# Tuning a nanobody against glutaredoxin

Our starting design is a nanobody (VHH): EVQLVESGGGLVQPGGSLRLSCTTSTSLSSLSYLGWYRQAPGKQRELVASIIRSGITLYADSMKGRFTISRDNARNTVFLEMNNLTTEDTAVYYCNAIEPLSIDDDVAYWGQGTQVTVSS

Its target is glutaredoxin: MPAIDIYTQPGCPYCIRAVRLLTQKGVPFNEINAPHGTPERAESTSRSGGRTTVPQIFIDNTPIGGCDDLMALERAGRLDTLLGKD

Predicted complex (target, then binder):
Amino acid sequence: MPAIDIYTQPGCPYCIRAVRLLTQKGVPFNEINAPHGTPERAESTSRSGGRTTVPQIFIDNTPIGGCDDLMALERAGRLDTLLGKD
Amino acid sequence: EVQLVESGGGLVQPGGSLRLSCTTSTSLSSLSYLGWYRQAPGKQRELVASIIRSGITLYADSMKGRFTISRDNARNTVFLEMNNLTTEDTAVYYCNAIEPLSIDDDVAYWGQGTQVTVSS
Repeated sequence: MPAIDIYTQPGCPYCIRAVRLLTQKGVPFNEINAPHGTPERAESTSRSGGRTTVPQIFIDNTPIGGCDDLMALERAGRLDTLLGKD
Repeated sequence: EVQLVESGGGLVQPGGSLRLSCTTSTSLSSLSYLGWYRQAPGKQRELVASIIRSGITLYADSMKGRFTISRDNARNTVFLEMNNLTTEDTAVYYCNAIEPLSIDDDVAYWGQGTQVTVSS
């Protein structure tokens, strides 16, 4: 089972969309509340190589990107492989 | 609308090498996903290699170690370097890209394909 982290903040439509997709996949994931100015946002920025926005998604510590990157993987049929489902 | 133009295909002997190119009409940073697929006669289109915007590459298991995907952001070009080719690699190779447009919308683009033929 891959380790999945997603950094989010309250009221973020892209975060809600990304969390919904991960939930629909039925895999366990760790949602980390990371509002601007928190240590968690700083962690997200460091792990992603400088991306300051949310969401930021990591699969086995590999930075995937944000919501649109996750959706592109789903459209391409590659997300299930990264999530360890096939 | 994003246009994808493949080149670099051709006839090669078994054990040979080819480098395919795919030039995009937009910045590669605007595309969340870039991929190479192939389709042999009578078979379904299958993934060869892909690269996401963050730089992570994904390869089909059968291609691992022989094929390398890479990109040149300055030239809006994605490459597929193919080594140690066999007749089983004969196919039309297609470039694929996914462009995000909005929170719930993206668009997939495909090139017209470039033929690779491995024959002695």

Residues are numbered sequentially along each chain, not by an antibody scheme. Every structure and binding effect here is a computed prediction, not an experimental finding.

In the binder's CDR1, Tyr33 rests on target Ala76 and Arg78, and framework Leu47 also meets Arg78. In CDR2, Ile52, Ser54 and Ile56 lie along the target strand from Thr62 to Ile64, Arg53 pairs with target Asp69, and Leu58 touches target Arg78 and Leu82. CDR3 reaches across the helices, where its Asp104 and Asp106 form salt bridges with target Arg17 and Arg75, respectively.

Each round mutates the template, meaning the best binder so far.

Round 1. Does isoleucine 56 to threonine reduce binding to the target? Result: No, predicted binding rises sharply. Threonine keeps isoleucine's contact with target Thr62 and adds a hydrogen bond to the backbone of target Pro63, against which binder Ser54 now also packs. A small polar side chain probably suits this exposed strand backbone. The mutation enters the template.

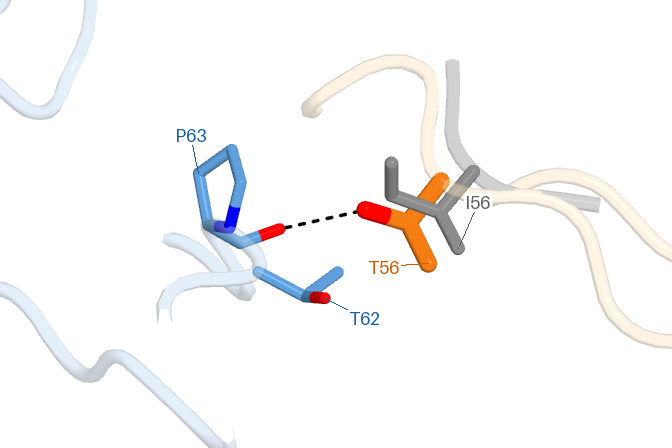
Isoleucine 56 (old side chain, gray) to threonine (new, orange), with target Thr62 and Pro63 in blue. The close-ups each come from a single predicted structure, whose polar contacts are dashed; the description keeps to bonds found in a majority of the models.

Round 2. Is serine 54 to valine worth making? Result: Probably, yes; a gain in binding is predicted. Serine touches target Pro63 and hydrogen-bonds to its backbone. Valine gives up that bond but nestles against target Arg51, Pro63 and Ile64, and the broader nonpolar contact seems to outweigh the loss. We carry it forward.

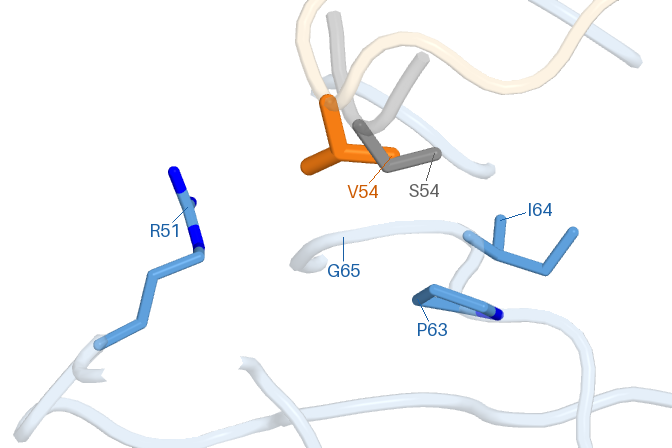
Serine 54 to valine, with target Arg51, Pro63, Ile64 and Gly65.

Round 3. In which direction does isoleucine 103 to leucine push binding? Result: Predicted binding stays about level. In CDR3, isoleucine lies against target Pro13, Tyr14 and Arg17. Leucine drops Pro13 but gains a backbone hydrogen bond to Tyr14, while binder Asp106 loses its packing against target Arg75. These changes may roughly cancel, and the template stands.

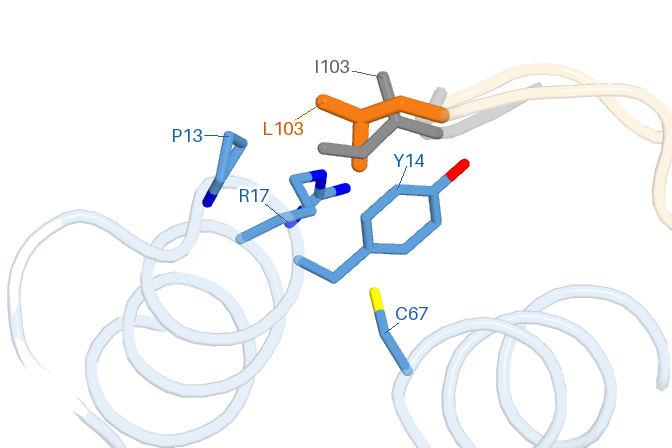
Isoleucine 103 to leucine, with target Pro13, Tyr14 and Arg17.

Round 4. Does leucine 58 to asparagine reduce binding? Result: Yes, a large drop is predicted. Leucine sits against target Leu82, whereas asparagine only grazes target Arg78. A polar amide is probably poor cover for this hydrophobic spot, so leucine stays.

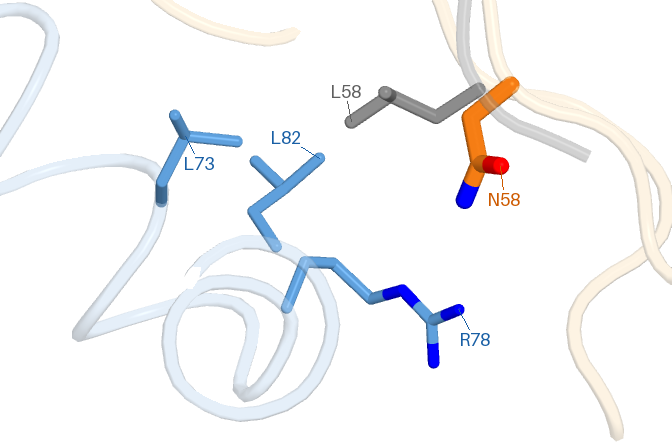
Leucine 58 to asparagine, with target Leu73, Arg78 and Leu82.

Round 5. Is isoleucine 52 to leucine worthwhile? Result: Not for binding; little change is expected. Both isomers contact target Ile64 and Leu73, suggesting that this greasy patch accepts either shape. The template keeps isoleucine.

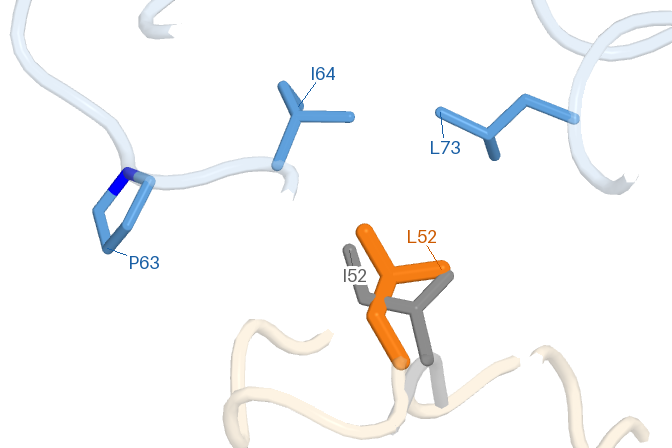
Isoleucine 52 to leucine, with target Pro63, Ile64 and Leu73.

Round 6. Which way does isoleucine 52 to proline push binding? Result: Steeply downward, in the prediction. The binder can no longer be placed reliably, so we cannot read its contacts. Proline may both distort CDR2 and fall short of target Ile64 and Leu73. We leave it behind.

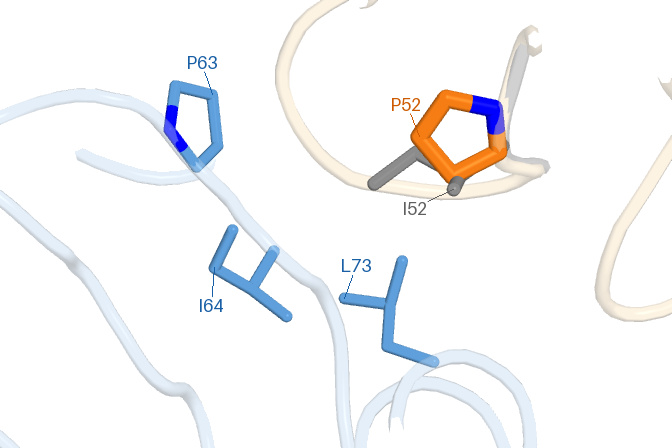
Isoleucine 52 to proline, overlaid on the earlier design's pose, with target Pro63, Ile64 and Leu73.

Round 7. Does valine 54 to asparagine reduce binding? Result: Yes, computed binding falls greatly. Asparagine trades packing against target Arg51, Pro63 and Ile64 for a hydrogen bond to the Pro63 backbone. Binder Tyr37 gains a bond to the backbone of target Ala76, while binder Ser32 loses one to target Asp69. As in round 2, nonpolar contact appears more valuable here, and valine stays.

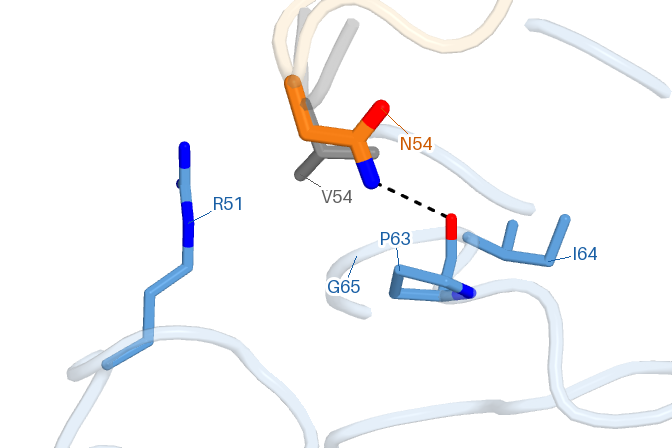
Valine 54 to asparagine, with target Arg51, Pro63 and Ile64.

Round 8. Consider tyrosine 33 to isoleucine, threonine 56 to serine and aspartate 104 to asparagine together: are they worth it? Result: Probably not; binding is predicted to fall sharply. In the template, Tyr33 covers target Leu73, Ala76 and Arg78, Thr56 holds the strand, and Asp104 pairs with target Arg17. The variant yields no trustworthy arrangement, and we discard it without being able to blame one mutation.

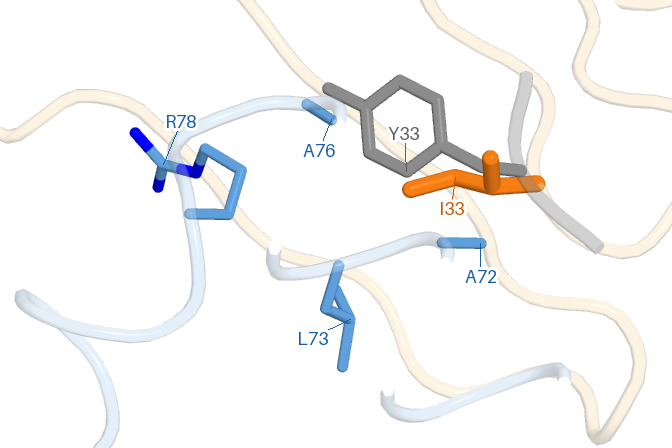
Tyrosine 33 to isoleucine, with target Ala72, Leu73, Ala76 and Arg78.

Round 9. In which direction does aspartate 106 to alanine push binding? Result: Hardly anywhere, by prediction. Alanine loses the salt bridge and packing with target Arg75, but the backbone hydrogen bond survives. The charge pair apparently adds little, perhaps because water competes for it. The template is unchanged.

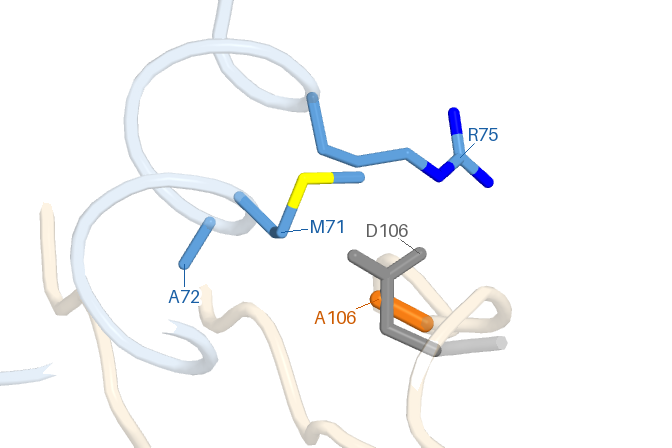
Aspartate 106 to alanine, with target Met71, Ala72 and Arg75.

Round 10. Do isoleucine 52 to phenylalanine, leucine 58 to glycine and isoleucine 103 to phenylalanine together reduce binding? Result: Yes, the predicted loss is large. No dependable complex emerges. A ring might crowd target Ile64 and Leu73, glycine might uncover target Leu82, or the other ring might fit poorly near target Tyr14. We cannot separate these possibilities, and keep none of the mutations.

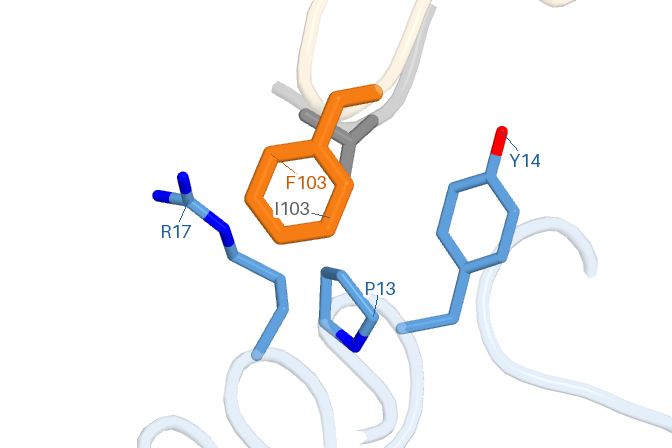
Isoleucine 103 to phenylalanine, with target Pro13, Tyr14 and Arg17.

Round 11. Is serine 32 to lysine worth making? Result: Probably not; much weaker binding is expected. This CDR1 serine hydrogen-bonds to target Asp69. Lysine could in principle pair with that acid, yet the variant's position on the target becomes uncertain. The long side chain may lack room, and serine remains.

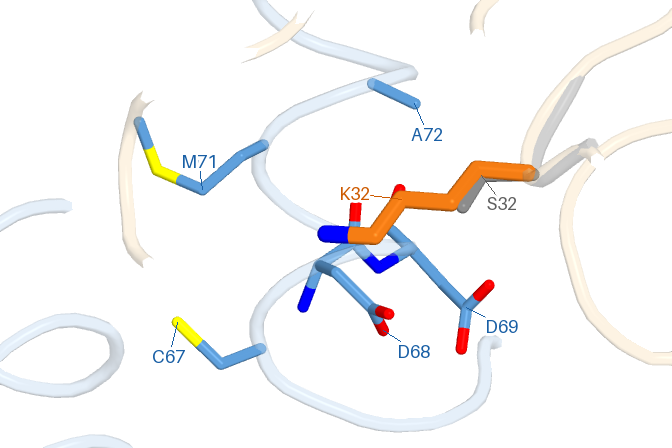
Serine 32 to lysine, overlaid on the earlier design's pose, with target Asp68, Asp69 and Ala72.

Round 12. Where does aspartate 104 to asparagine push binding? Result: Modelled binding barely moves. The salt bridge to target Arg17 becomes a hydrogen bond, binder Ile103 gains a backbone bond to that arginine, and binder Asp106 loses packing against target Arg75. A neutral partner seems sufficient, so the loss in round 8 probably involves the other mutations or their combination. The template stands.

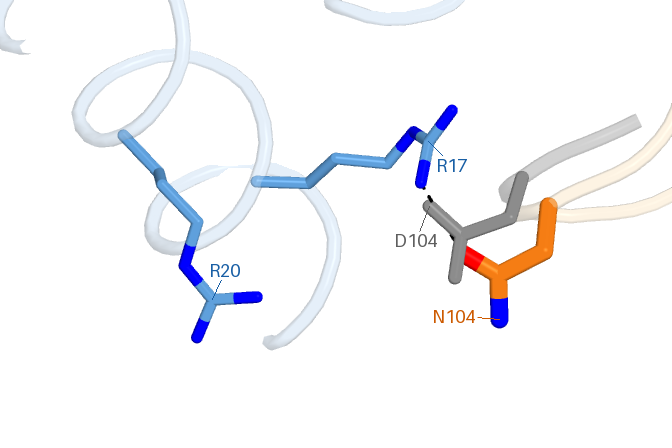
Aspartate 104 to asparagine, with target Arg17 and Arg20.

Round 13. Does valine 54 to phenylalanine reduce binding? Result: Yes, predicted binding drops steeply. The ring still meets target Arg51, but leaves target Pro63 and Ile64 for Gly65 and Asp69. Being hydrophobic is apparently insufficient: the side chain probably must also be compact enough to sit against the strand. We keep valine.

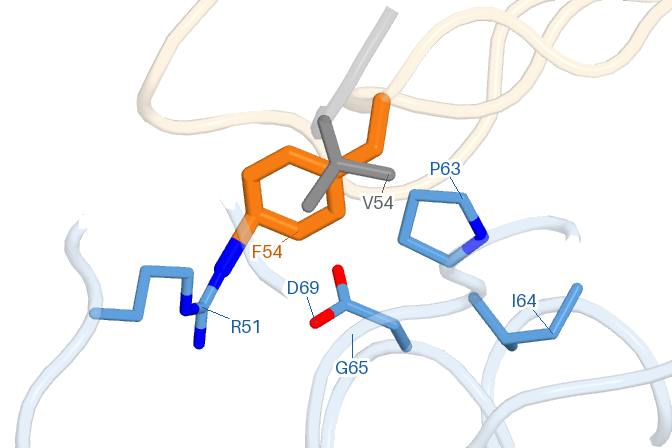
Valine 54 to phenylalanine, with target Arg51, Pro63, Ile64, Gly65 and Asp69.

Round 14. Would isoleucine 103 to tyrosine be worth it? Result: Probably not; binding is predicted to fall. Tyrosine retains contact with target Pro13, Tyr14 and Arg17 and adds a backbone hydrogen bond to Arg17. The contacts do not explain the decline. Isoleucine stays.

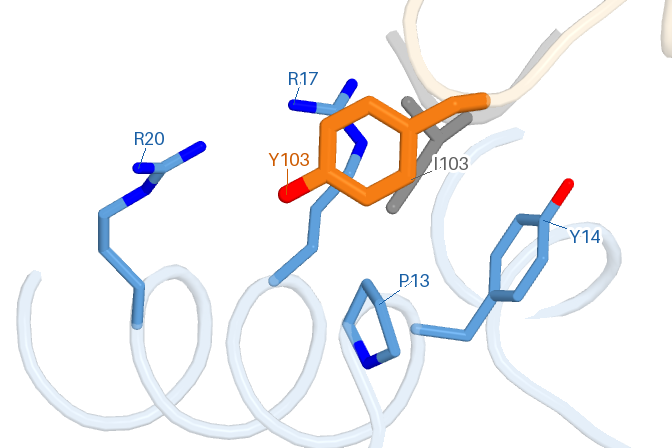
Isoleucine 103 to tyrosine, with target Pro13, Tyr14, Arg17 and Arg20.

Round 15. In which direction do isoleucine 52 to leucine, leucine 58 to tyrosine and aspartate 106 to glutamine together push binding? Result: Upward, in the prediction. Binder Leu52 keeps the contacts with target Ile64 and Leu73, and Tyr58 the one with target Leu82. Binder Gln106 gives up the salt bridge to target Arg75, retains the packing and backbone bond there, and also reaches target Met71. Binder Ile103 slips off target Pro13. The leucine alone changes little in round 5, so the gain may come from the other mutations or the combination. All three enter the template.

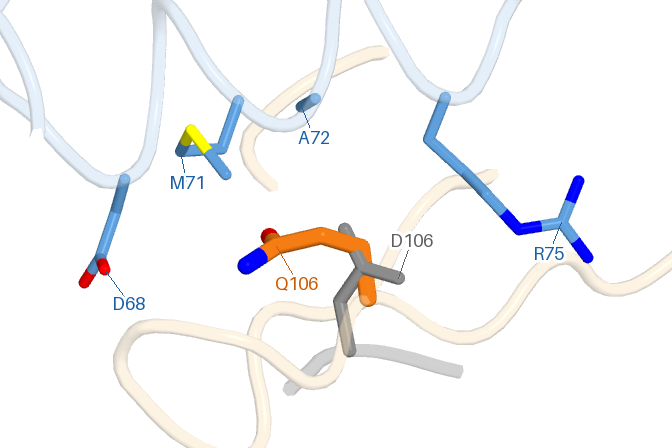
Aspartate 106 to glutamine, with target Asp68, Met71, Ala72 and Arg75.

Round 16. Does leucine 52 to valine reduce binding? Result: Yes, a large loss is computed. Leucine spans target Ile64 and Leu73, whereas valine finds no lasting contact and the binder shifts on the target. Since isoleucine also serves here, shorter reach is a likelier cause than branching. Leucine stays.

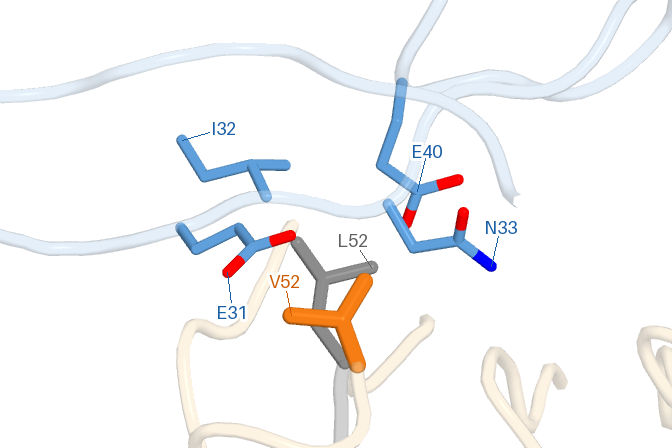
Leucine 52 to valine, with the old binder overlaid on the new pose beside target Glu31, Ile32, Asn33 and Glu40.

Round 17. Is serine 32 to isoleucine worthwhile? Result: Probably not; predicted binding is far weaker. Isoleucine touches target Asp68, Asp69 and Ala72 but loses serine's hydrogen bond to Asp69. Binder Arg53 and Gln106 gain polar links to target Asp68, and binder Ile103 meets target Cys67. Meanwhile, binder Pro100 and Gln106 lose packing against target Asp68 and Arg75, respectively. Pressing a larger, greasy group against acids probably costs more than the new contacts return. We keep serine.

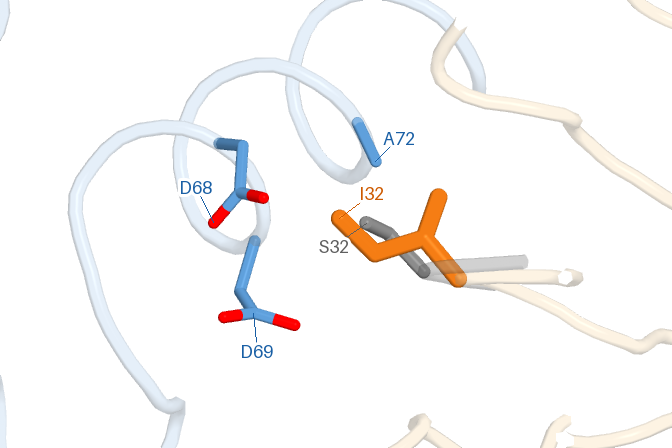
Serine 32 to isoleucine, with target Asp68, Asp69 and Ala72.

Round 18. Which way does glutamine 106 to tyrosine push binding? Result: Neither way; it is expected to hold roughly steady. Tyrosine preserves the contacts with target Met71 and Arg75, adds packing against target Asp68 and Ala72, and hydrogen-bonds to Asp68. The extra contacts bring no clear benefit, so glutamine remains.

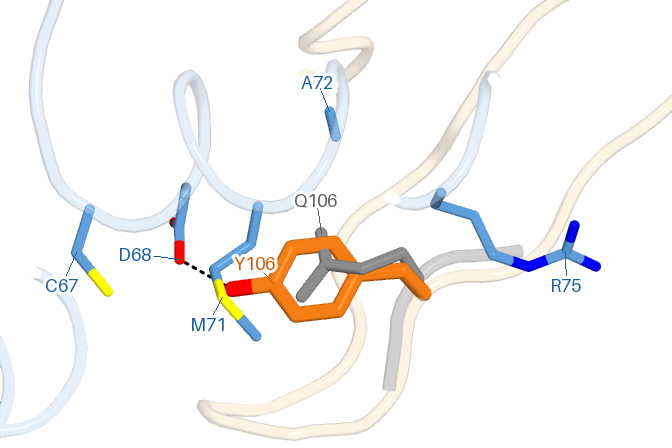
Glutamine 106 to tyrosine, with target Asp68, Met71, Ala72 and Arg75.

Round 19. Does isoleucine 103 to tryptophan reduce binding? Result: No, predicted binding holds. Both side chains lie against target Tyr14 and Arg17, although binder Asp104 now loses its salt bridge. There seems to be room for a large ring, so bulk alone is unlikely to explain round 14. The template stands.

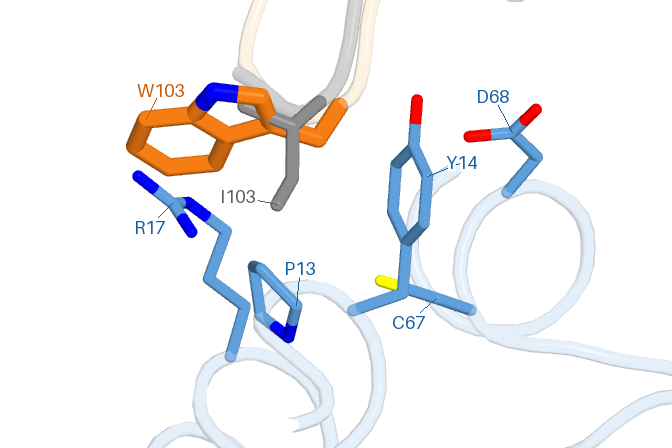
Isoleucine 103 to tryptophan, with target Pro13, Tyr14 and Arg17.

The best design is the template from round 15, predicted to bind far better than the start. It carries Thr56 from round 1, Val54 from round 2, and Leu52, Tyr58 and Gln106 from round 15.

Its sequence is: EVQLVESGGGLVQPGGSLRLSCTTSTSLSSLSYLGWYRQAPGKQRELVASILRVGTTYYADSMKGRFTISRDNARNTVFLEMNNLTTEDTAVYYCNAIEPLSIDDQVAYWGQGTQVTVSS

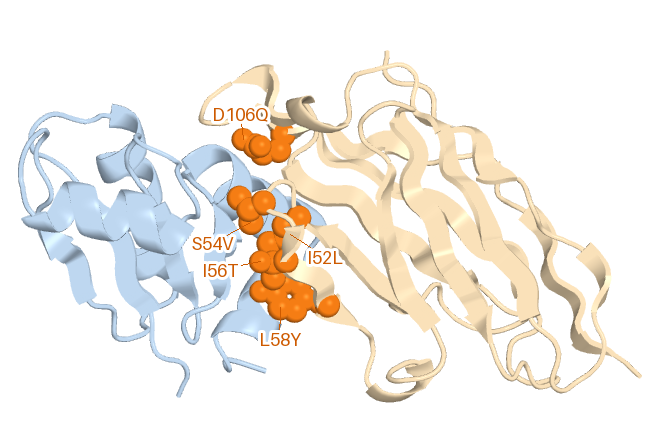
The whole final complex, with the target pale blue, the binder pale orange and side chains that differ from the start as orange spheres.

So what does this glutaredoxin want from a binder? The predictions favor a closely fitted CDR2: leucine or isoleucine at 52 to reach target Ile64 and Leu73, compact nonpolar valine at 54 against the strand, and threonine at 56 to bond with the backbone of target Pro63. At 58 they favor a substantial side chain, leucine or tyrosine, over target Leu82. In CDR1 they prefer small, polar serine at 32 beside target Asp69. Binder Tyr33, Leu47, Arg53, Ile98 and Pro100 also line the interface, though none is tested alone.

The CDR3 positions tested are more forgiving. Either salt bridge can go with little predicted cost, position 106 accepts varied side chains while keeping its backbone bond to target Arg75, and position 103 tolerates leucine or tryptophan.

The predictions argue against proline or valine at 52, polar or aromatic residues at 54, asparagine at 58, larger side chains at 32 and tyrosine at 103. Overall, they favor matching size and polarity to each site over simply adding contacts.